# Reading a minibinder's interface with a jacalin-type lectin

A tyrosine on a strand, two places along from a lysine, offers a binder both a flat ring to lean on and a hydroxyl for hydrogen bonding. It belongs to our target, a jacalin-type lectin domain-containing protein from Pinidae, whose sequence here may cover just one domain.

Target sequence: MLNERLFYVSLSGMEGSSSQSRDFLITKLFGCAANGGEYFNSFITHSAEGGVVPRPEIKAYAALKNRPACEYHNYKPLGVSFCFENSILKAAHVYNGTHGFSVYKGDLPLGLRLNMKGQDIVRILGEPDDKMGGGRGGPISLAYKDKGMQINFIGSNWEDRDNEVDSITIHEPVET

Starting minibinder, 78 residues: MRYLTISHDGKPRPVSLKVDIDNVSDDELLEIVKEFLKDRLGLDYDDVDEIDELLEELEEIKEIIESEGDEFTIEIEE

Predicted structure:
Amino acid sequence: MLNERLFYVSLSGMEGSSSQSRDFLITKLFGCAANGGEYFNSFITHSAEGGVVPRPEIKAYAALKNRPACEYHNYKPLGVSFCFENSILKAAHVYNGTHGFSVYKGDLPLGLRLNMKGQDIVRILGEPDDKMGGGRGGPISLAYKDKGMQINFIGSNWEDRDNEVDSITIHEPVET
Amino acid sequence: MRYLTISHDGKPRPVSLKVDIDNVSDDELLEIVKEFLKDRLGLDYDDVDEIDELLEELEEIKEIIESEGDEFTIEIEE
């Protein structure tokens, strides 16, 4: 039923003036061209919340070994960075106010929030497909490849249930 | 008491590795570094079988990475 949103009686629906905030989902950006598309530009404009759309910092990287050339378009005031390969969007990185980025304020898949702690993430997402870092390996990351998500934490202590999110990498799901 | 440090201050975020190399074998160190490069930098060095060779290859890509504006460090410290 398309109308399940109507049963929740959102404040946006009652006011009417901001009902256009629906359906700007970061997961719908994959495959967009680097030169912008209607949906990509609308997503960025929506993320700016009526303010001026910032120019991105663009960092280009040549192909290296097995890794293709890529470009990062860093929208630091919006807390998001987009990775393009062959001018096609392949991944988005949302930040929790780290590395010079503001806190990303948009919606996230699966009800995730950037202020969640490590134990909250595992409770929602379950066991990761891969665990990276920790201890001498630096900050912890948890990969959920079948969900198209990688959770990057600030700390390196596997026993810290309150490890804080640094950023979330969102990509197209990979079947495992 | 010697440590291998590899760090990349760049995309999408800074990453680093620090390993006490007096307490791992060369083969263990090779696998740790390969995994780090693959997981954090997306660089696949599965075809390299010796840690000294891998570290030499990393010095070669350091020039490329730094020409792109990032800092890339490979050091052994006491």

Every structure and binding outcome here is a computed prediction, not a measurement. Each round mutates the baseline, the best design so far. Target residues are marked as such, and all others belong to the binder.

## The target's Met132 patch and its tyrosines

Asp39, in the first helix, lies against target Met132 near the like charge of target Asp130, while Leu17, in the second strand, rests on target Gly137. Would ordering phenylalanine in place of Asp39 and threonine in place of Leu17 give a better binder? No, the prediction is a worse one. Phe39 still meets target Met132, but Thr17 only grazes the target, and Pro12 and Gly42 lose backbone hydrogen bonds. These losses may outweigh any relief of charge repulsion.

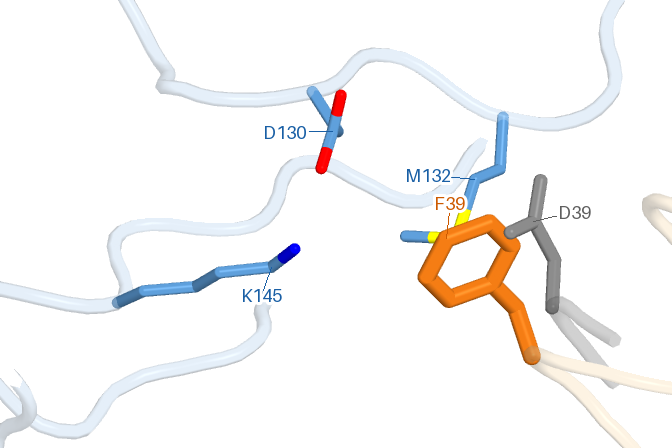
Phenylalanine (new, orange) in place of Asp39 (old, gray), with target Asp130, Met132 and Lys145 in blue. These views use one predicted model apiece and draw its polar contacts as dashes; the text counts only contacts that most of the models share.

Loop residue Gly10 brushes target Tyr61, and strand residue Lys18 brushes target Arg136. With methionine in place of Gly10 and tryptophan in place of Lys18, does the binder gain or lose affinity? Neither; predicted affinity is about the same, so the baseline stays. Met10 settles against target Tyr61 and Tyr72, while Trp18 remains peripheral. Glu68 loses its contact with target Tyr61, perhaps offsetting the gain.

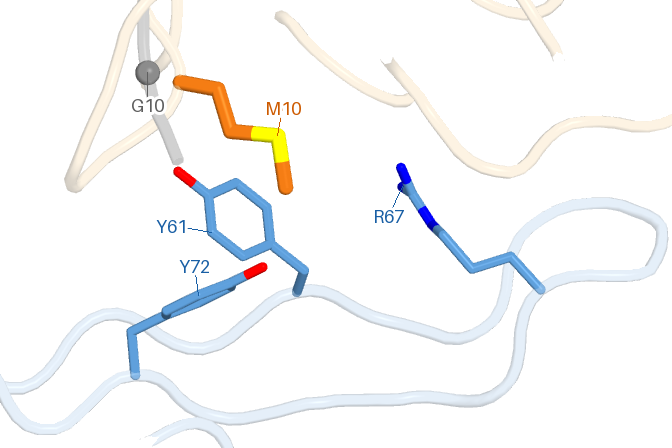
Methionine in place of Gly10, with target Tyr61, Arg67 and Tyr72.

In the loops, Pro14 leans on target His99, and Asp44 touches target Asn66 and makes a backbone hydrogen bond to it. Does the variant with histidine in place of Pro14 and asparagine in place of Asp44 bind more tightly than the baseline? No; modelled binding is weaker. Both keep their neighbours, but the backbone bond moves to target Lys65, and Pro12 leaves target His93. Losing proline's rigidity may let that loop slip.

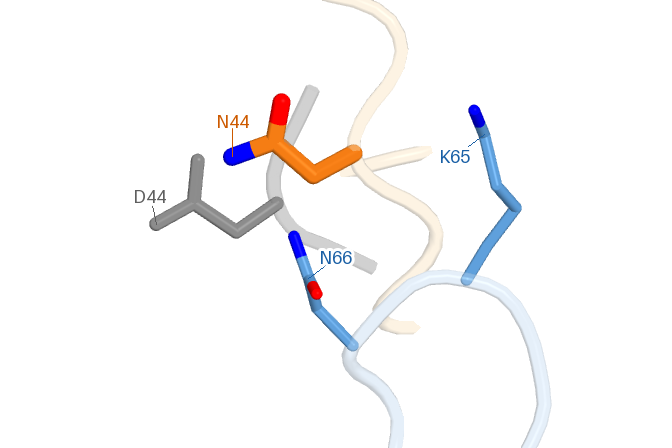
Asparagine in place of Asp44, with target Lys65 and Asn66.

Return to Lys18, skimming target Arg136, and Asp39, against target Met132. Do aspartate in place of Lys18 and tyrosine in place of Asp39 improve recognition? No, predicted recognition worsens. Both contacts persist and the repulsion from target Asp130 disappears, so the contacts offer no explanation. Both aromatics tried at position 39 accompany a decline, though neither is tested alone.

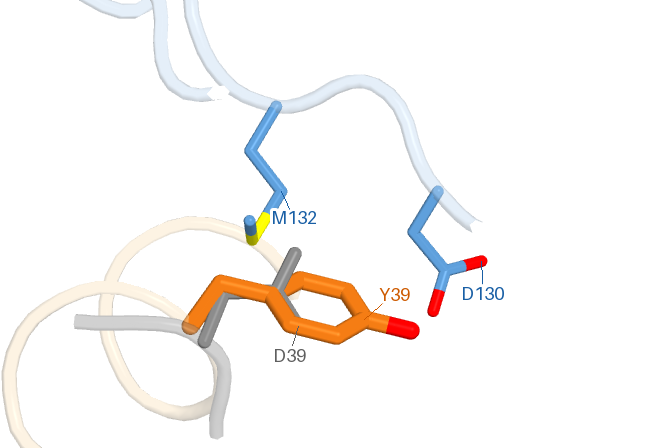
Tyrosine in place of Asp39, with target Asp130 and Met132.

## The target's stretch from Lys59 to Arg67

Loop residue Asp70 forms a salt bridge with target Lys59 and sits against target Tyr61, hydrogen bonding to it. Strand residue Asp20 has no lasting contact. Would switching to glutamine in place of Asp20 and alanine in place of Asp70 improve our hit? No, it is a large predicted setback. Gln20 stays unengaged and Ala70 hardly reaches the tyrosine, so the missing carboxylate at position 70 is the likely cause.

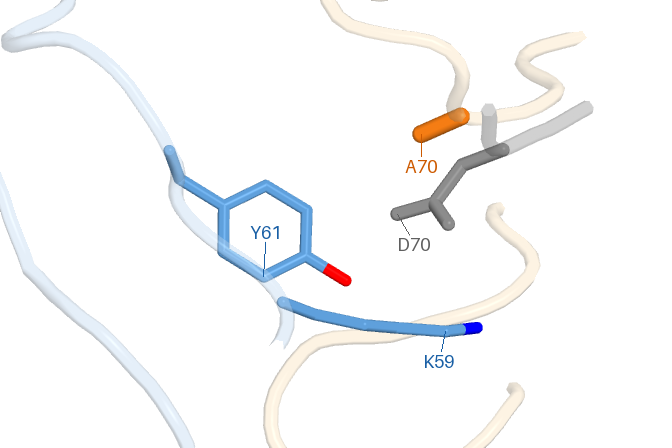
Alanine in place of Asp70, with target Lys59 and Tyr61.

Leu41, ending the first helix, makes a backbone hydrogen bond to target Arg67, and loop residue Asp47 grazes target Lys65. Do methionine in place of Leu41 and tyrosine in place of Asp47 reduce affinity? Yes, computed affinity falls. Tyr47 adds little, Met41 loses steady contact, and Gly42 gives up its bond to target Asn66. Although new bonds form nearby, flexible methionine may position the helix end less well.

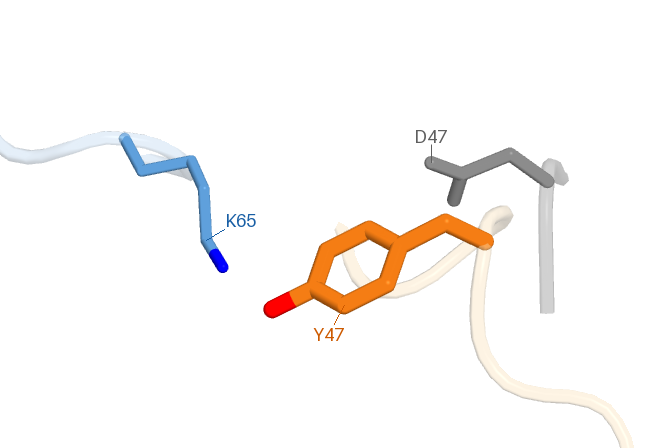
Tyrosine in place of Asp47, with target Lys65.

Loop residue Pro12 nestles against target Tyr72 and His93, with a backbone hydrogen bond to target Tyr95, while Leu41 bonds to target Arg67. Would ordering histidine in place of Pro12 and arginine in place of Leu41 give a better binder? No, a far worse one is predicted. No reliable bound arrangement emerges, so there are no contacts to read. A loosened loop or added positive charge near target Arg67 could be responsible.

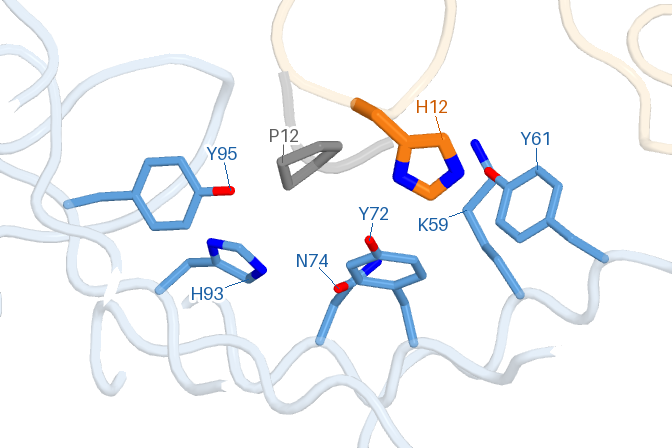
Histidine in place of Pro12, laid onto the earlier design's pose, with target Tyr72, His93 and Tyr95.

Ile64, in the second helix, touches target Leu64, and Lys18 lies at the edge of target Arg136. With arginine in place of Lys18 and methionine in place of Ile64, is affinity gained or lost? Neither; modelled affinity is essentially unchanged, and the starting design remains the baseline. The contacts carry over, probably because each mutation preserves its position's charged or hydrophobic character.

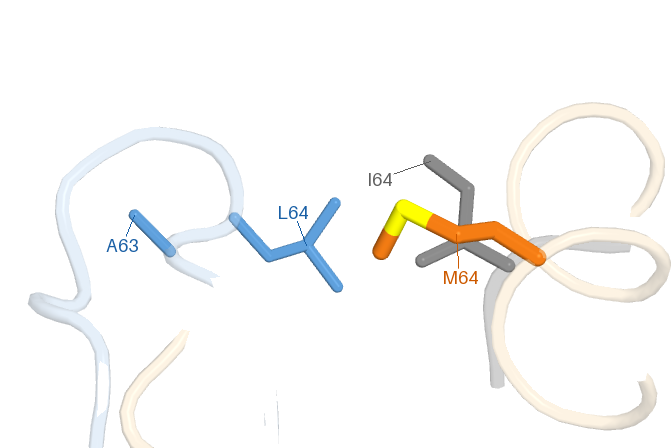
Methionine in place of Ile64, with target Ala63 and Leu64.

## Where the helices and strand meet the target

In the first helix, Arg40 hydrogen bonds to target Ser141 and the backbone of target Pro139. In the second, Glu68 touches target Tyr61 and bonds to the backbone of target Ala62. Does the variant with methionine in place of Arg40 and serine in place of Glu68 bind more tightly? Yes, it is predicted to bind far more tightly, and it becomes the baseline.

Met40 lies against target Met132. Ser68 keeps the tyrosine contact and makes a backbone hydrogen bond to target Lys59, while Lys11 gains one to target Tyr61. Hydrophobic packing may suit this surface better than long charged side chains, which are costly to strip of water, but neither mutation can be credited alone.

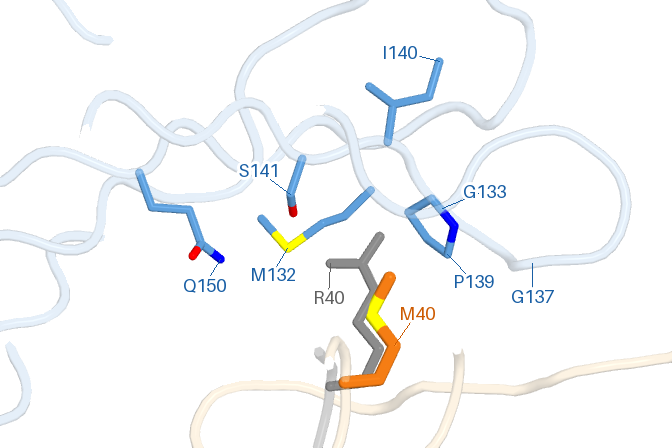
Methionine in place of Arg40, with target Met132, Pro139 and Ser141.

Leu17 now only skims target Arg136 and Gly137, while Ile65, in the second helix, rests on target Leu64. Do tyrosine in place of Leu17 and glutamate in place of Ile65 improve recognition? No, computed recognition worsens. Tyr17 spreads over target Gly137 to Pro139 and hydrogen bonds to that backbone. Glu65 leaves target Leu64 for target Tyr61 and a salt bridge with target Arg67. These additions may not repay the loss of a hydrophobic side chain at position 65.

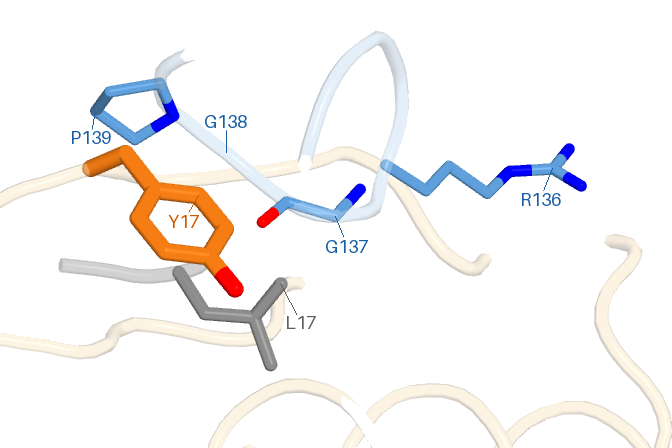
Tyrosine in place of Leu17, with the old binder laid onto the new pose beside target Arg136 to Pro139.

Loop residue Lys11 touches target Lys59, Tyr61, Tyr72 and Asn74, near the like charge of target Lys76. Pro12 still meets target Tyr72, His93 and Tyr95. Would switching to serine in place of Lys11 and leucine in place of Pro12 improve our hit? No, the prediction is a large setback. Ser11 retains most contacts, but Leu12 shifts toward target Tyr61, losing target His93 and the bond to target Tyr95. As in the histidine round, proline's fixed shape may be what is missing.

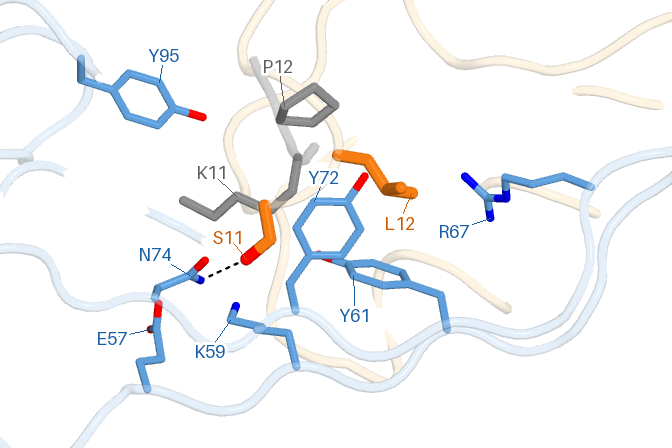
Serine in place of Lys11 and leucine in place of Pro12, with target Tyr61, Tyr72, Asn74 and Tyr95.

Loop residue Val24 brushes target Arg136, and Ser68 engages target Lys59 and Tyr61. Do glutamine in place of Val24 and aspartate in place of Ser68 reduce affinity? Yes, predicted affinity drops sharply. The binder docks differently, with Asp68 against target Met132 and Gln24 unengaged. Since the earlier design with glutamate also fares worse, an acidic side chain may be unwelcome at position 68.

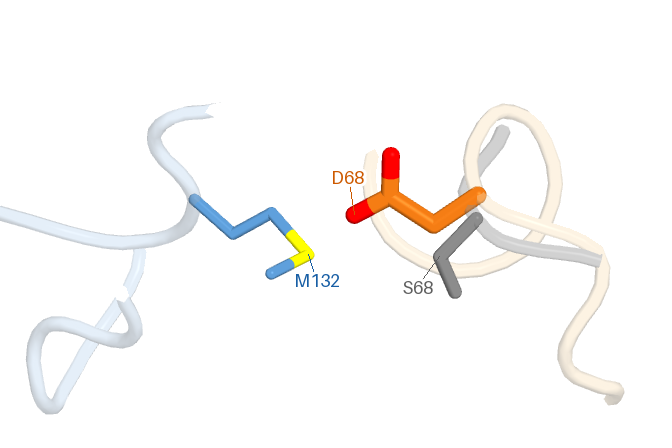
Aspartate in place of Ser68, with the old binder laid onto the new pose beside target Met132.

## The binder's loops around Arg13 and Leu43

Pro14 rests on target His99, and Ile32, in the first helix, just reaches target Arg136. Would ordering alanine in place of Pro14 and valine in place of Ile32 give a better binder? No, a much worse one is expected. Both new residues only graze those partners, Lys11 loses its backbone bond, and Ile65 leaves target Leu64. As with histidine at position 14, a less rigid loop may disturb contacts elsewhere.

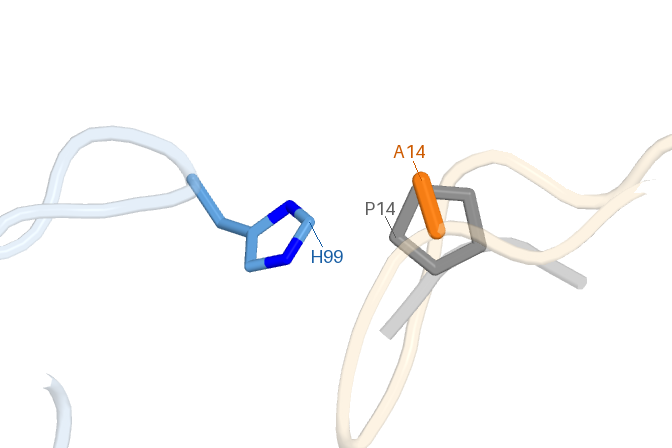
Alanine in place of Pro14, with target His99.

Loop residue Arg13 touches target His99 and Asn152, hydrogen bonds to target Ser141 and forms a salt bridge with target Asp166. Met40 meets target Met132. With leucine in place of Arg13 and phenylalanine in place of Met40, does the binder gain or lose affinity? It loses a great deal of predicted affinity. Phe40 covers target Met132 and Gly133, but Leu13 keeps only target Asn152. Losing arginine's polar network is the likelier cause.

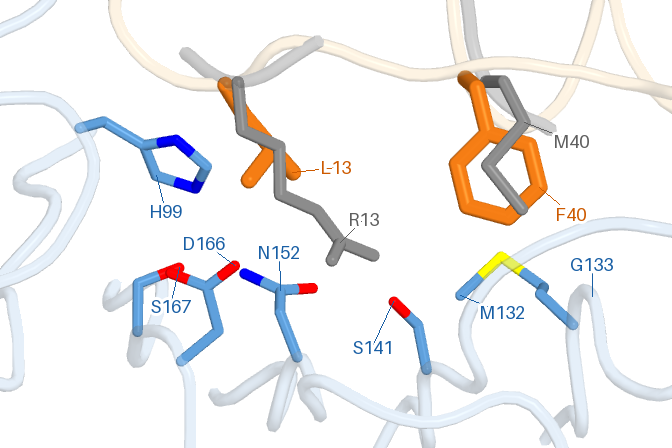
Leucine in place of Arg13 and phenylalanine in place of Met40, with target Met132, Ser141, Asn152 and Asp166.

Lys11 lies on target Tyr61 and Tyr72, close to target Lys59 and Lys76, and Leu41 makes its backbone bond to target Arg67. Does the variant with proline in place of Lys11 and isoleucine in place of Leu41 bind more tightly? Yes, modelled binding is tighter, and both mutations join the baseline.

Pro11 stays on the tyrosines, though without the backbone bond to target Tyr61, and Ile41 preserves the bond to target Arg67. Arg13 gains packing against target Pro139 and Asp166 and a hydrogen bond to the backbone of target Ile140. A stiffer loop with less charge repulsion is a plausible reason, although isoleucine may also contribute.

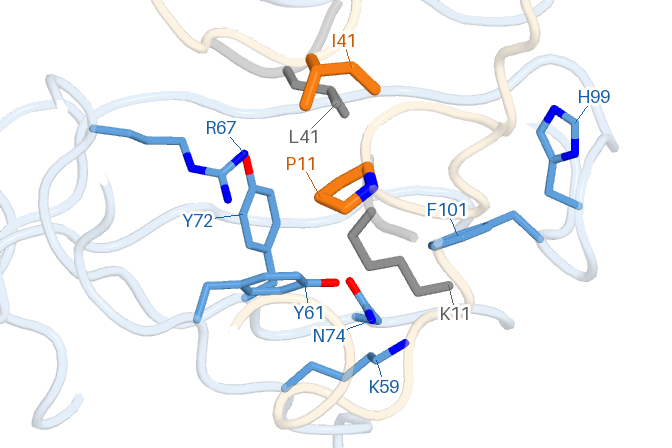
Proline in place of Lys11 and isoleucine in place of Leu41, with target Tyr61, Arg67 and Tyr72.

Loop residue Leu43 presses against target Leu64 and Arg67, and Ile65 shares target Leu64. Do serine in place of Leu43 and glutamate in place of Ile65 improve recognition? No, recognition is predicted to worsen. Both still touch that leucine, Ser43 bonds to the backbone of target Lys65, and Glu65 pairs with target Arg67. However, Gly42 loses its bond to target Asn66. Polar side chains seem poor substitutes on this hydrophobic patch.

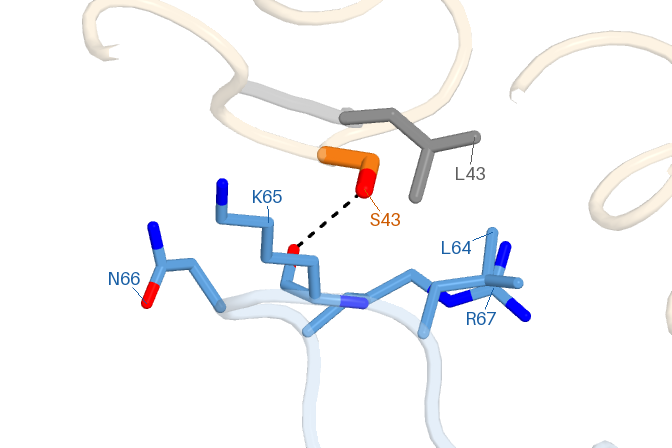
Serine in place of Leu43, with target Leu64 to Arg67.

In this baseline Ile32 sits against target Arg136, and Leu43 against target Leu64 and Arg67. Would switching to valine in place of Ile32 and proline in place of Leu43 improve our hit? No, it is a computed setback. Val32 scarcely reaches its partner, Pro43 trades target Arg67 for target Lys65, and Gly42 again loses its bond. The shorter valine or a loop reshaped by proline could explain this.

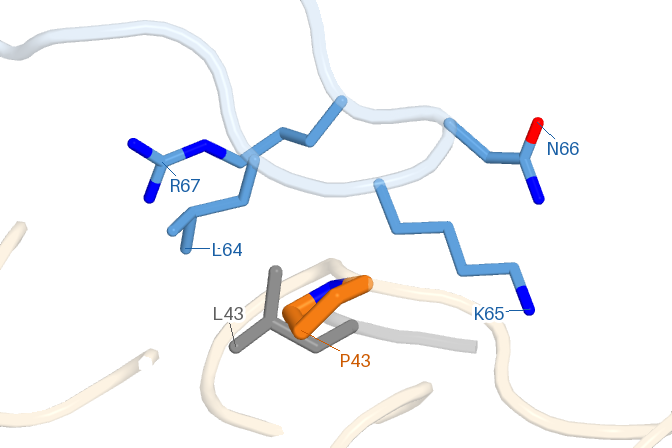
Proline in place of Leu43, with target Leu64 to Arg67.

## The whole interface

The best design carries proline in place of Lys11, methionine in place of Arg40, isoleucine in place of Leu41 and serine in place of Glu68. Its interface is confidently modelled, and it is predicted to bind far better than the start.

Final sequence: MRYLTISHDGPPRPVSLKVDIDNVSDDELLEIVKEFLKDMIGLDYDDVDEIDELLEELEEIKEIIESSGDEFTIEIEE

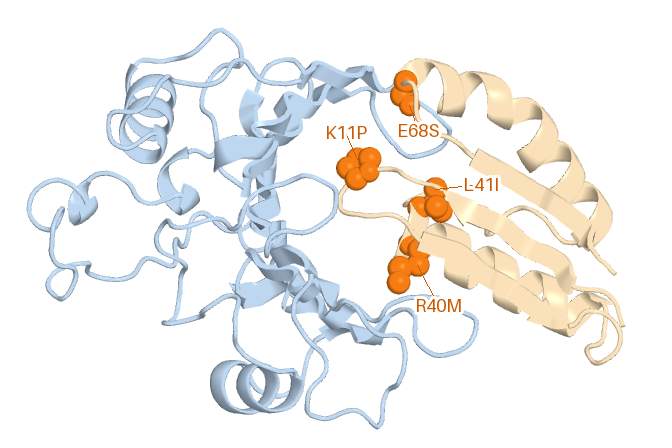
The final complex, with the target pale blue, the binder pale orange and side chains that differ from the start as orange spheres.

Because the mutations come in pairs, each position's preference is an inference. The predictions favor a stiff loop, with Pro11 on target Tyr61 and Tyr72, Pro12 at target His93 and Tyr95, and Pro14 on target His99. Within it, Arg13 supplies a long hydrogen bond donor near target Ser141 and Asp166. They also favor Met40 against target Met132, Ile41 at the helix end, and hydrophobic side chains at positions 43, 61, 64 and 65 around target Leu64. Beside target Lys59 and Tyr61, they prefer a small neutral residue at position 68 and a carboxylate at 70.

The predictions argue against aromatics at position 39, acidic side chains at 65 or 68, and replacing Pro12, Arg13, Pro14 or Asp70. They also disfavor mutations that break the backbone bond from Gly42 to target Asn66, even when new contacts form elsewhere.